The starting design was a 121-residue nanobody directed against a DUF2384 domain-containing protein from Pseudomonas.

Target sequence: MDAVDLPRMSVPALMEYLRAADGVSVSLERYLQVFAMHPETLAARAGVTCRELSHTPESAPVQAFIRDALRVVLMLAESGSSLDRVIFCFRNEPLPAFDYRTAEELVSAGKTDHVLQFIESWLAGAQG

Starting nanobody: QVQLQESGGGVVGPGGSLRLACAFSGRTSLIAEMAWFRQTPGEERDFVAAIKIYNGRTSYGDFVEGRFTITRDNAKNTVNLQMNFLKPEDTADYYCAAKDYVDFGDDFDYWGQGTQVTVSS

Structure prediction before any mutation:
């Protein structure tokens, strides 16, 4: 069974796919798959050790990073771009307004609201 | 952030009807579910109704007994609560609440200021 077809996947389908077995947390395994991310990188982004990540993926710092990353992705998806393109941009697009850091790096640094404000301004300009 | 504003509260006789509305604005793409709760002074909030924004699925508190209907209007970013056959025990402050897409827990993340419904003879 093919698990994920990001170019054709809707936001509700993605969020349901990411739901962990406990019903309340985001699945680390599925997040890593969807974002094409090594566990070591996510541990660094969330500010935990790899051991902490392996043993308690539902911990507050891991889940806070993942949820904020998803909020940025969901806002970027308002552009109408497919989820694969949105996730690629989230992880890789250097942002001149933020000293060429990516949105992922900014979320890791606790600047999620600044990124969301930037996306809101960008979306408003794209409409006009 | 998401802002919620309730309207439609008021005074009505027993057996009457009211239609509450909740307008939501701001980062609305982040909202997965909307709900109504009610509260009388000194008591805990009671769940009234909820609706999932993306598919329209609804749920209701047991005391509703088919008298209330929650609906959505995605074009207006509003959720409505049609309340029929109102009883004096329905008197309460009614609150709109919203749940973030990324929060799979039971708690609602955003709350309105409330609107008073009074059912009196």
């Amino acid at each position: 069974m093919d698990a994920v077809d990001l170019p054709r996947m809707s936001v509700p389908a993605l969020m349901e796919y990411l739901r962990a077995a406990d019903g309340v947390s985001v699945s680390l395994e599925r997040y890593l798959q969807v974002f094409a991310m090594h566990p070591e990188t996510l541990a660094a982004r969330a500010g935990v050790t790899c051991r902490e990540l392996s043993h308690t993926p539902e911990s507050a710092p891991v889940q806070a990073f993942i949820r904020d990353a998803l909020r940025v992705v969901l806002m970027l998806a308002e552009s109408g771009s497919s989820l694969d393109r949105v996730i690629f941009c989230f992880r890789n697009e250097p942002l001149p307004a933020f000293d060429y850091r990516t949105a992922e790096e900014l979320v890791s640094a606790g600047k999620t609201d600044h990124v969301l404000q930037f996306i809101e301004s960008w979306l408003a300009g794209a409409q006009g | 952030q998401v802002q919620l504003q309730e309207s439609g509260g008021g005074v009505v006789g027993p057996g009457g009807s009211l239609r509450l509305a909740c307008a939501f604005s701001g980062r609305t793409s982040l909202i997965a579910e909307m709900a109504w709760f009610r509260q009388t002074p000194g008591e805990e909030r009671d769940f009234v109704a909820a609706i999932k924004i993306y598919n329209g699925r609804t749920s209701y508190g047991d005391f509703v007994e088919g008298r209330f209907t929650i609906t959505r209007d995605n074009a207006k970013n509003t959720v409505n609560l049609q309340m029929n056959f109102l009883k004096p025990e329905d008197t309460a402050d009614y609150y709109c609440a919203a749940k973030d897409y990324v929060d799979f827990g039971d708690d609602f993340d955003y709350w309105g200021q409330g609107t008073q419904v009074t059912v009196s003879s």

Every structure and binding effect described here was predicted by computation, not measured. Residues are numbered sequentially along each chain, without an antibody numbering scheme.

The nanobody sat on a mostly helical surface. In its CDR3 loop, Asp100 formed a salt bridge with target Arg71, while Tyr101, Val102 and Phe104 gathered around target Met15. In CDR1, Arg27 paired with target Asp113 and Glu120, Ser29 hydrogen-bonded to target Glu78, and Leu30 lay against the same helix. CDR2 added Tyr54, resting on target Pro12. Each mutant was built on, and compared with, the best design so far, called the incumbent.

## Mutant 1: L30F/K99E

The L30F/K99E mutant's predicted binding fell far below the incumbent's. Binder Leu30 had nestled against target Arg71, Leu74 and Met75, whereas phenylalanine left Leu74 and reached Leu116. Binder position 99 made no lasting target contact with either charge. The ring may have fitted poorly, but the charge reversal could also have acted indirectly.

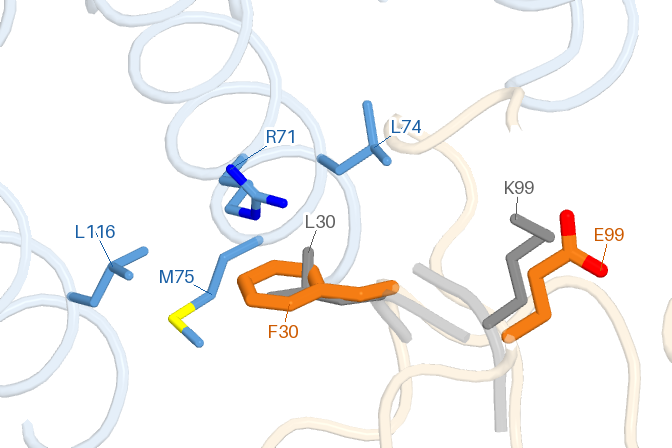
L30F/K99E near target Arg71, Leu74, Met75 and Leu116, with old side chains gray, new ones orange and target residues blue. Only one of the repeated predictions is pictured each time, with dashes for its possible hydrogen bonds; the text follows the consensus of the predictions, so the two can differ.

## Mutant 2: V102W/F104N

With V102W/F104N in place, the binder was predicted to do far worse than the incumbent. Its Val102 had fitted among target Met15, Arg67, Leu70 and Arg71, with a backbone hydrogen bond to Arg67. Its Phe104 had covered target Met15, Leu18, Arg19 and the Val24–Val26 loop stretch. The mutant could not be placed reliably, perhaps through crowding by tryptophan, loss of nonpolar surface with asparagine, or both.

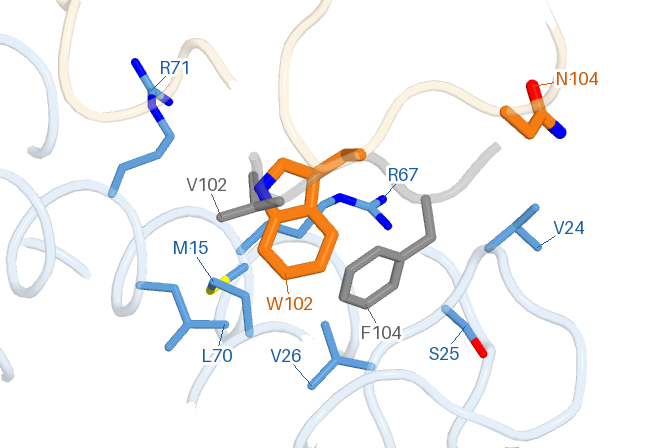
V102W/F104N with target Met15, Val24–Val26, Arg67, Leu70 and Arg71.

## Mutant 3: S29H/F104Q

The computed effect of S29H/F104Q was highly unfavorable for binding. The swaps removed both the hydroxyl that bonded to target Glu78 and the ring that lay by target Leu18 and Val24, and no trustworthy pose emerged. Polar glutamine plausibly suited that greasy patch poorly, though histidine may have shared the blame.

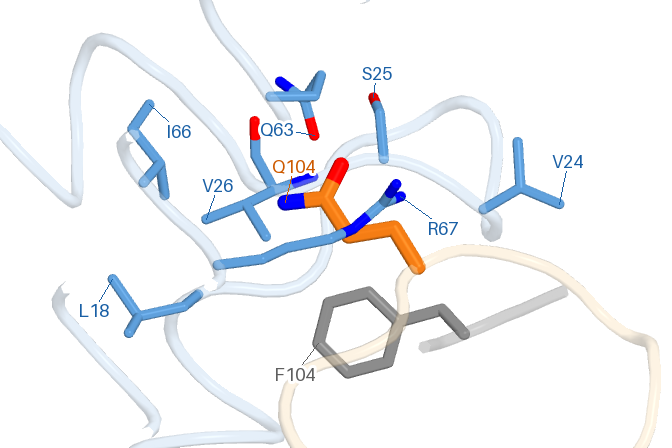
F104Q, with the mutant laid onto the earlier design's pose, near target Leu18, Val24–Val26, Gln63, Ile66 and Arg67.

## Mutant 4: R27D

Against the incumbent, R27D was modelled as far weaker. Binder Arg27 had leaned on target Leu116 and formed salt bridges with Asp113 and Glu120. With aspartate, the binder's placement became uncertain, probably because a short, negative side chain now faced an acidic patch.

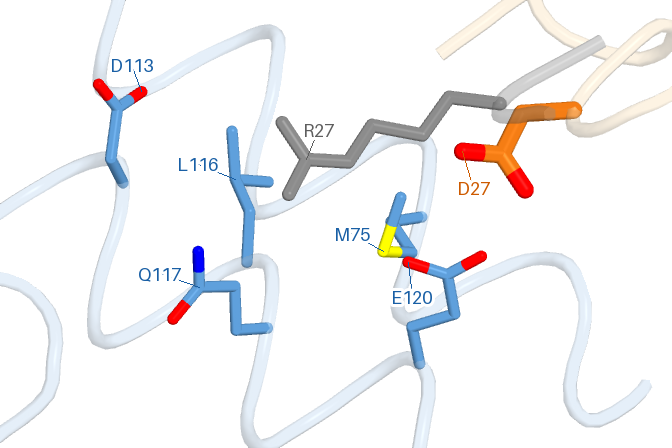
R27D with target Met75, Asp113, Leu116, Gln117 and Glu120.

## Mutant 5: R27H/D100W

Carrying R27H/D100W, the binder appeared in the model to underperform the incumbent. Its His27 touched target Met75 and hydrogen-bonded to Glu78 and Glu120, while its Trp100 lay against target Arg71. Both positions lost their salt bridges, which the new contacts apparently could not replace. Binder Leu30 also parted from target Arg71, and binder Tyr101 from target Leu74.

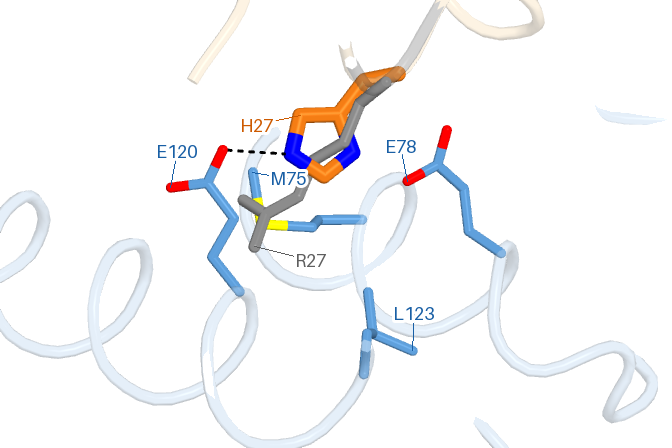
R27H, with the old binder laid onto the new pose, near target Met75, Glu78, Glu120 and Leu123.

## Mutant 6: F104I

According to the model, F104I probably lowered affinity sharply. Phenylalanine had spanned the target from Met15 and Leu18 to the Val24–Val26 stretch, but isoleucine gave no dependable pose. This lone swap suggested that hydrophobicity was not enough, and that the ring's reach or flat shape mattered.

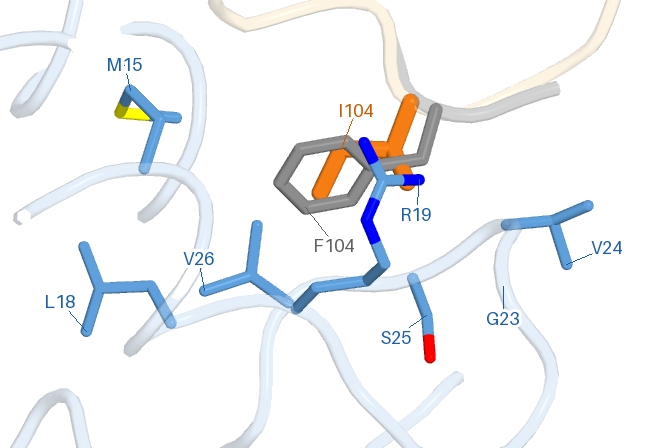
F104I with target Met15, Leu18, Arg19 and Gly23–Val26.

## Mutant 7: R57V/D103N

The R57V/D103N mutant's predicted binding surpassed the incumbent's, and both swaps were carried forward. Each removed a charge, one in CDR2 and one in CDR3. Neither position held a steady contact with the target before or after, so the contacts did not explain the gain.

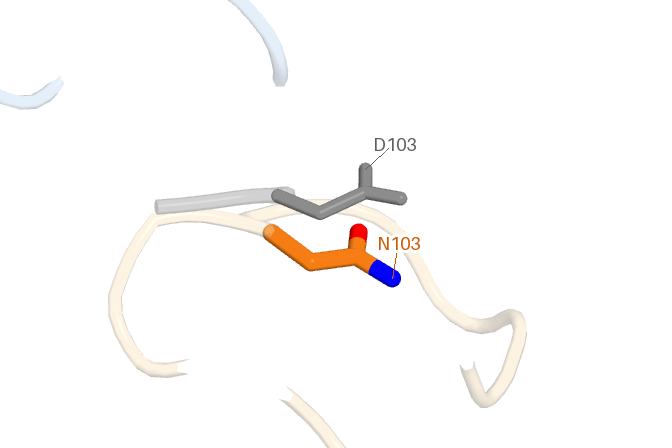
D103N, with no target residue close enough to be drawn.

## Mutant 8: S29A/G105A

With S29A/G105A in place, the binder outperformed the incumbent in the prediction and replaced it. Its Ala29 still touched target Glu78 but gave up serine's hydrogen bond, while its position 105 only grazed target Val24, as before. An exposed hydrogen bond competes with water and may be worth little, and replacing glycine can stiffen a loop. Either swap could have supplied the benefit.

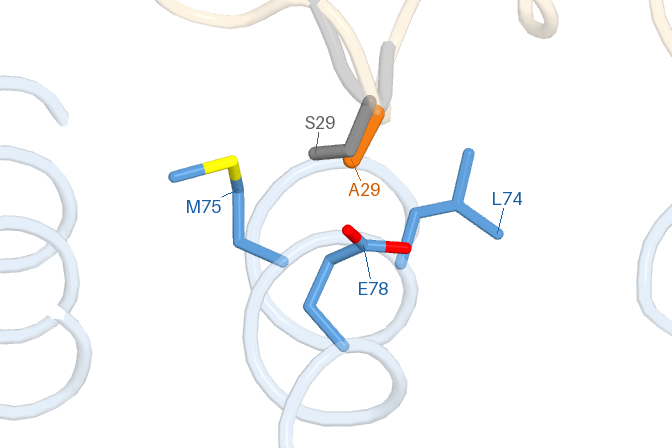
S29A with target Leu74, Met75 and Glu78.

## Mutant 9: R27Y/Y101L

The predicted effect of R27Y/Y101L on binding was unfavorable. Binder Tyr27 lay against target Met75, Leu116, Gln117 and Glu120 but lacked arginine's salt bridges. Binder Leu101 kept target Leu74 while losing Val11, Pro12 and Met15. Lost charge pairing and reduced coverage were both plausible causes.

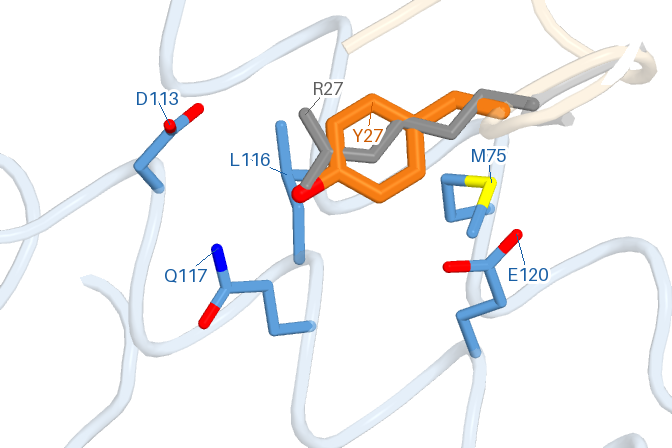
R27Y with target Met75, Asp113, Leu116, Gln117 and Glu120.

## Mutant 10: D100V/Y101S

Compared with the incumbent, D100V/Y101S was computed to bind far more weakly. Valine abolished the salt bridge to target Arg71, and serine reached only Met15 of the target patch that tyrosine had covered. Binder Arg27 also came close to target Arg71, possibly adding repulsion between positive charges.

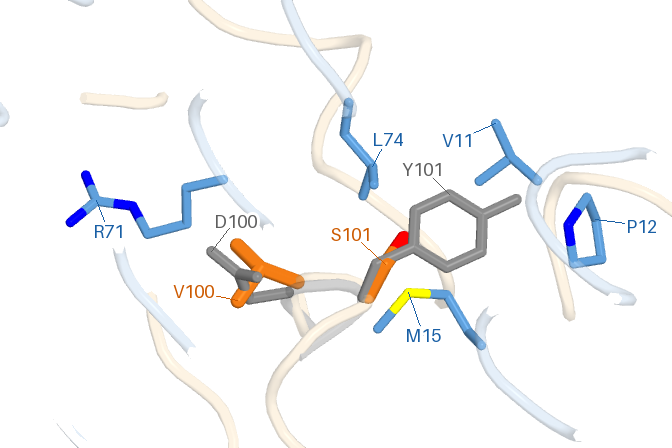
D100V/Y101S with target Val11, Pro12, Met15, Arg71 and Leu74.

## Mutant 11: L30Y/Y54F

With L30Y/Y54F, the modelled binder appeared to fall far short of the incumbent. Its Tyr30 retained target Arg71, Leu74 and Met75, and its Phe54 retained target Pro12, so the contacts offered no explanation. Together with mutant 1, this hinted that rings suited binder position 30 poorly, although neither ring was tested alone.

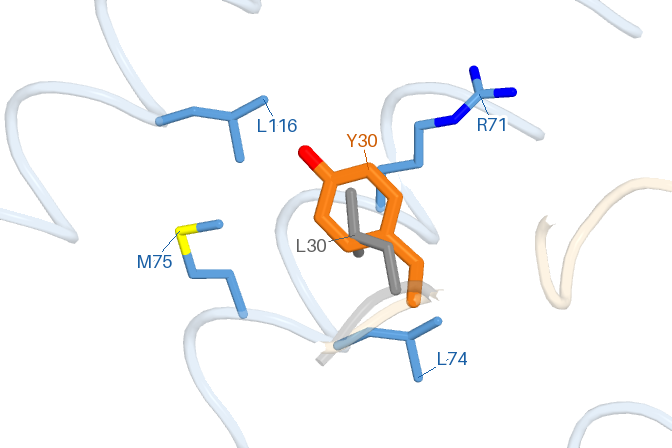
L30Y with target Arg71, Leu74, Met75 and Leu116.

## Mutant 12: D100E

By the model's estimate, D100E probably raised affinity, and this mutant became the incumbent. Both acids formed a salt bridge with target Arg71. Glutamate's extra methylene may have let the charges meet with better geometry or less strain.

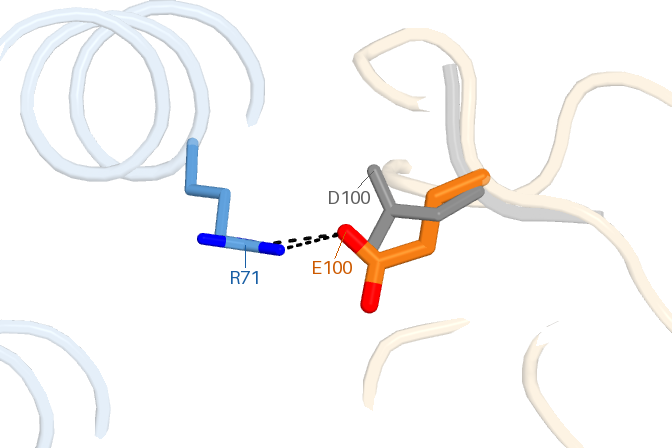
D100E with target Arg71.

## Mutant 13: L30N

The L30N mutant's predicted binding trailed the incumbent's. Asparagine stayed against target Arg71 but lost Leu74 and Met75. Because it is polar and only somewhat smaller than leucine, the result pointed to a need for nonpolar packing here.

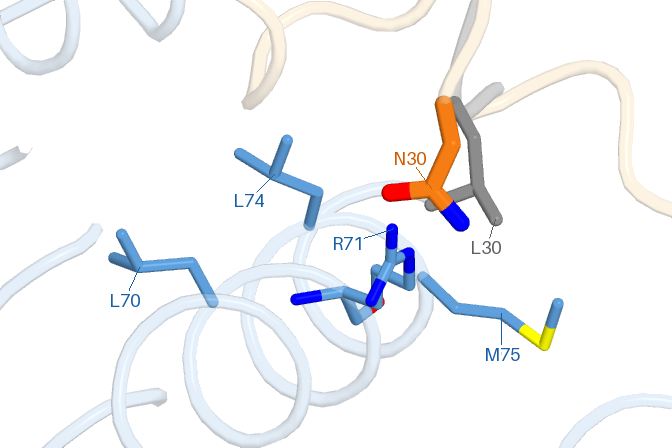
L30N with target Leu70, Arg71, Leu74 and Met75.

## Mutant 14: Y101F

With Y101F in place, the binder roughly matched the incumbent in predicted binding, and the swap was not kept. Phenylalanine preserved the contacts with target Val11, Pro12, Met15 and Leu74, suggesting that the ring did the work and the hydroxyl added little.

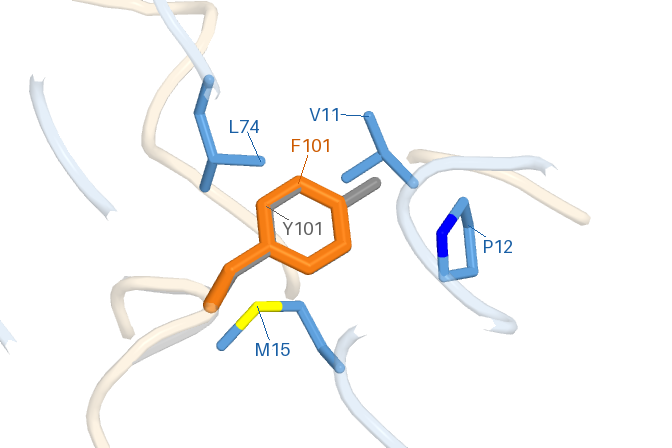
Y101F with target Val11, Pro12, Met15 and Leu74.

## Mutant 15: A29S/E100D

The modelled effect of A29S/E100D was strongly unfavorable for binding. Undoing these earlier swaps restored the hydrogen bond to target Glu78 and kept the salt bridge to target Arg71, so the contacts alone did not account for the drop. The result supported the binder's Ala29 and Glu100 as a pair without separating their contributions.

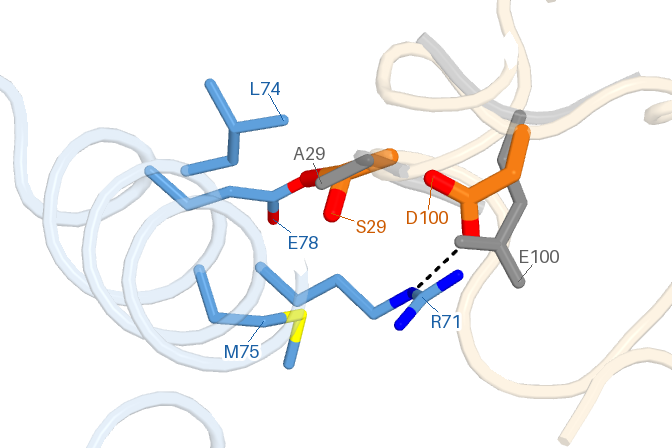
A29S/E100D with target Arg71, Leu74, Met75 and Glu78.

## Mutant 16: G26K

Against the incumbent, G26K was predicted to be about equivalent, and it was not adopted. Lysine, like glycine, only brushed target Glu120. The added positive charge formed no salt bridge, which may be why it made little difference.

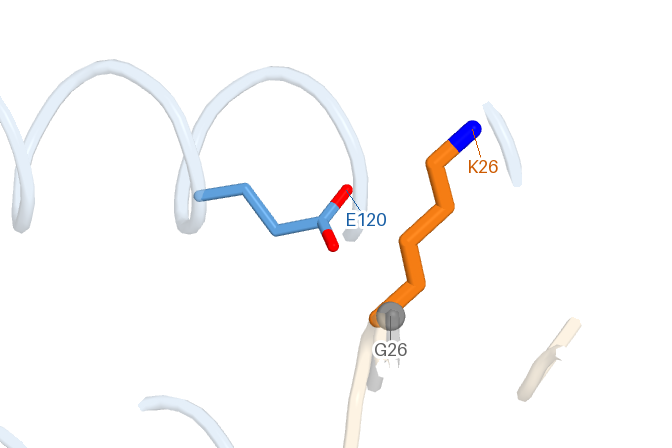
G26K with target Glu120.

## What the target wanted

The best design overall carried S29A/R57V/D100E/D103N/G105A. It was predicted to bind far better than the starting nanobody, and its interface was modelled with confidence.

Final nanobody: QVQLQESGGGVVGPGGSLRLACAFSGRTALIAEMAWFRQTPGEERDFVAAIKIYNGVTSYGDFVEGRFTITRDNAKNTVNLQMNFLKPEDTADYYCAAKEYVNFADDFDYWGQGTQVTVSS

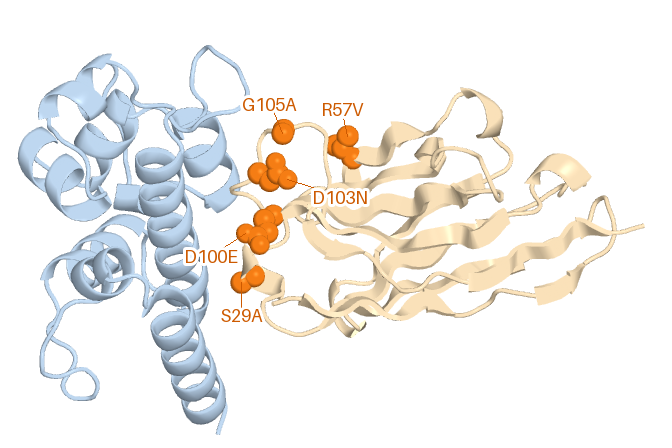
The whole final complex, with the target pale blue, the binder pale orange and side chains that differ from the start as orange spheres.

The predictions favored a nonpolar center supported by matched charges. On the binder, this meant arginine at 27 for target Asp113 and Glu120, and an acid at 100, preferably glutamate, for target Arg71. It also meant leucine at 30 against target Leu74 and Met75, tyrosine or phenylalanine at 101 over target Val11, Pro12 and Met15, and phenylalanine at 104 between target Leu18 and the neighboring loop.

Binder Val102 and Tyr54 remained in the final interface but were never changed alone, so their requirements were less certain. Likewise, the binder's Ala29, Val57, Asn103 and Ala105 were favored only in paired swaps.

The clearest things to avoid in the binder, by these predictions, were a negative charge at 27, polar asparagine at 30 and loss of the ring at 104. Paired swaps also cautioned against aromatic bulk at 30 or 102, uncharged residues at 27 or 100, and smaller, nonaromatic side chains at 101.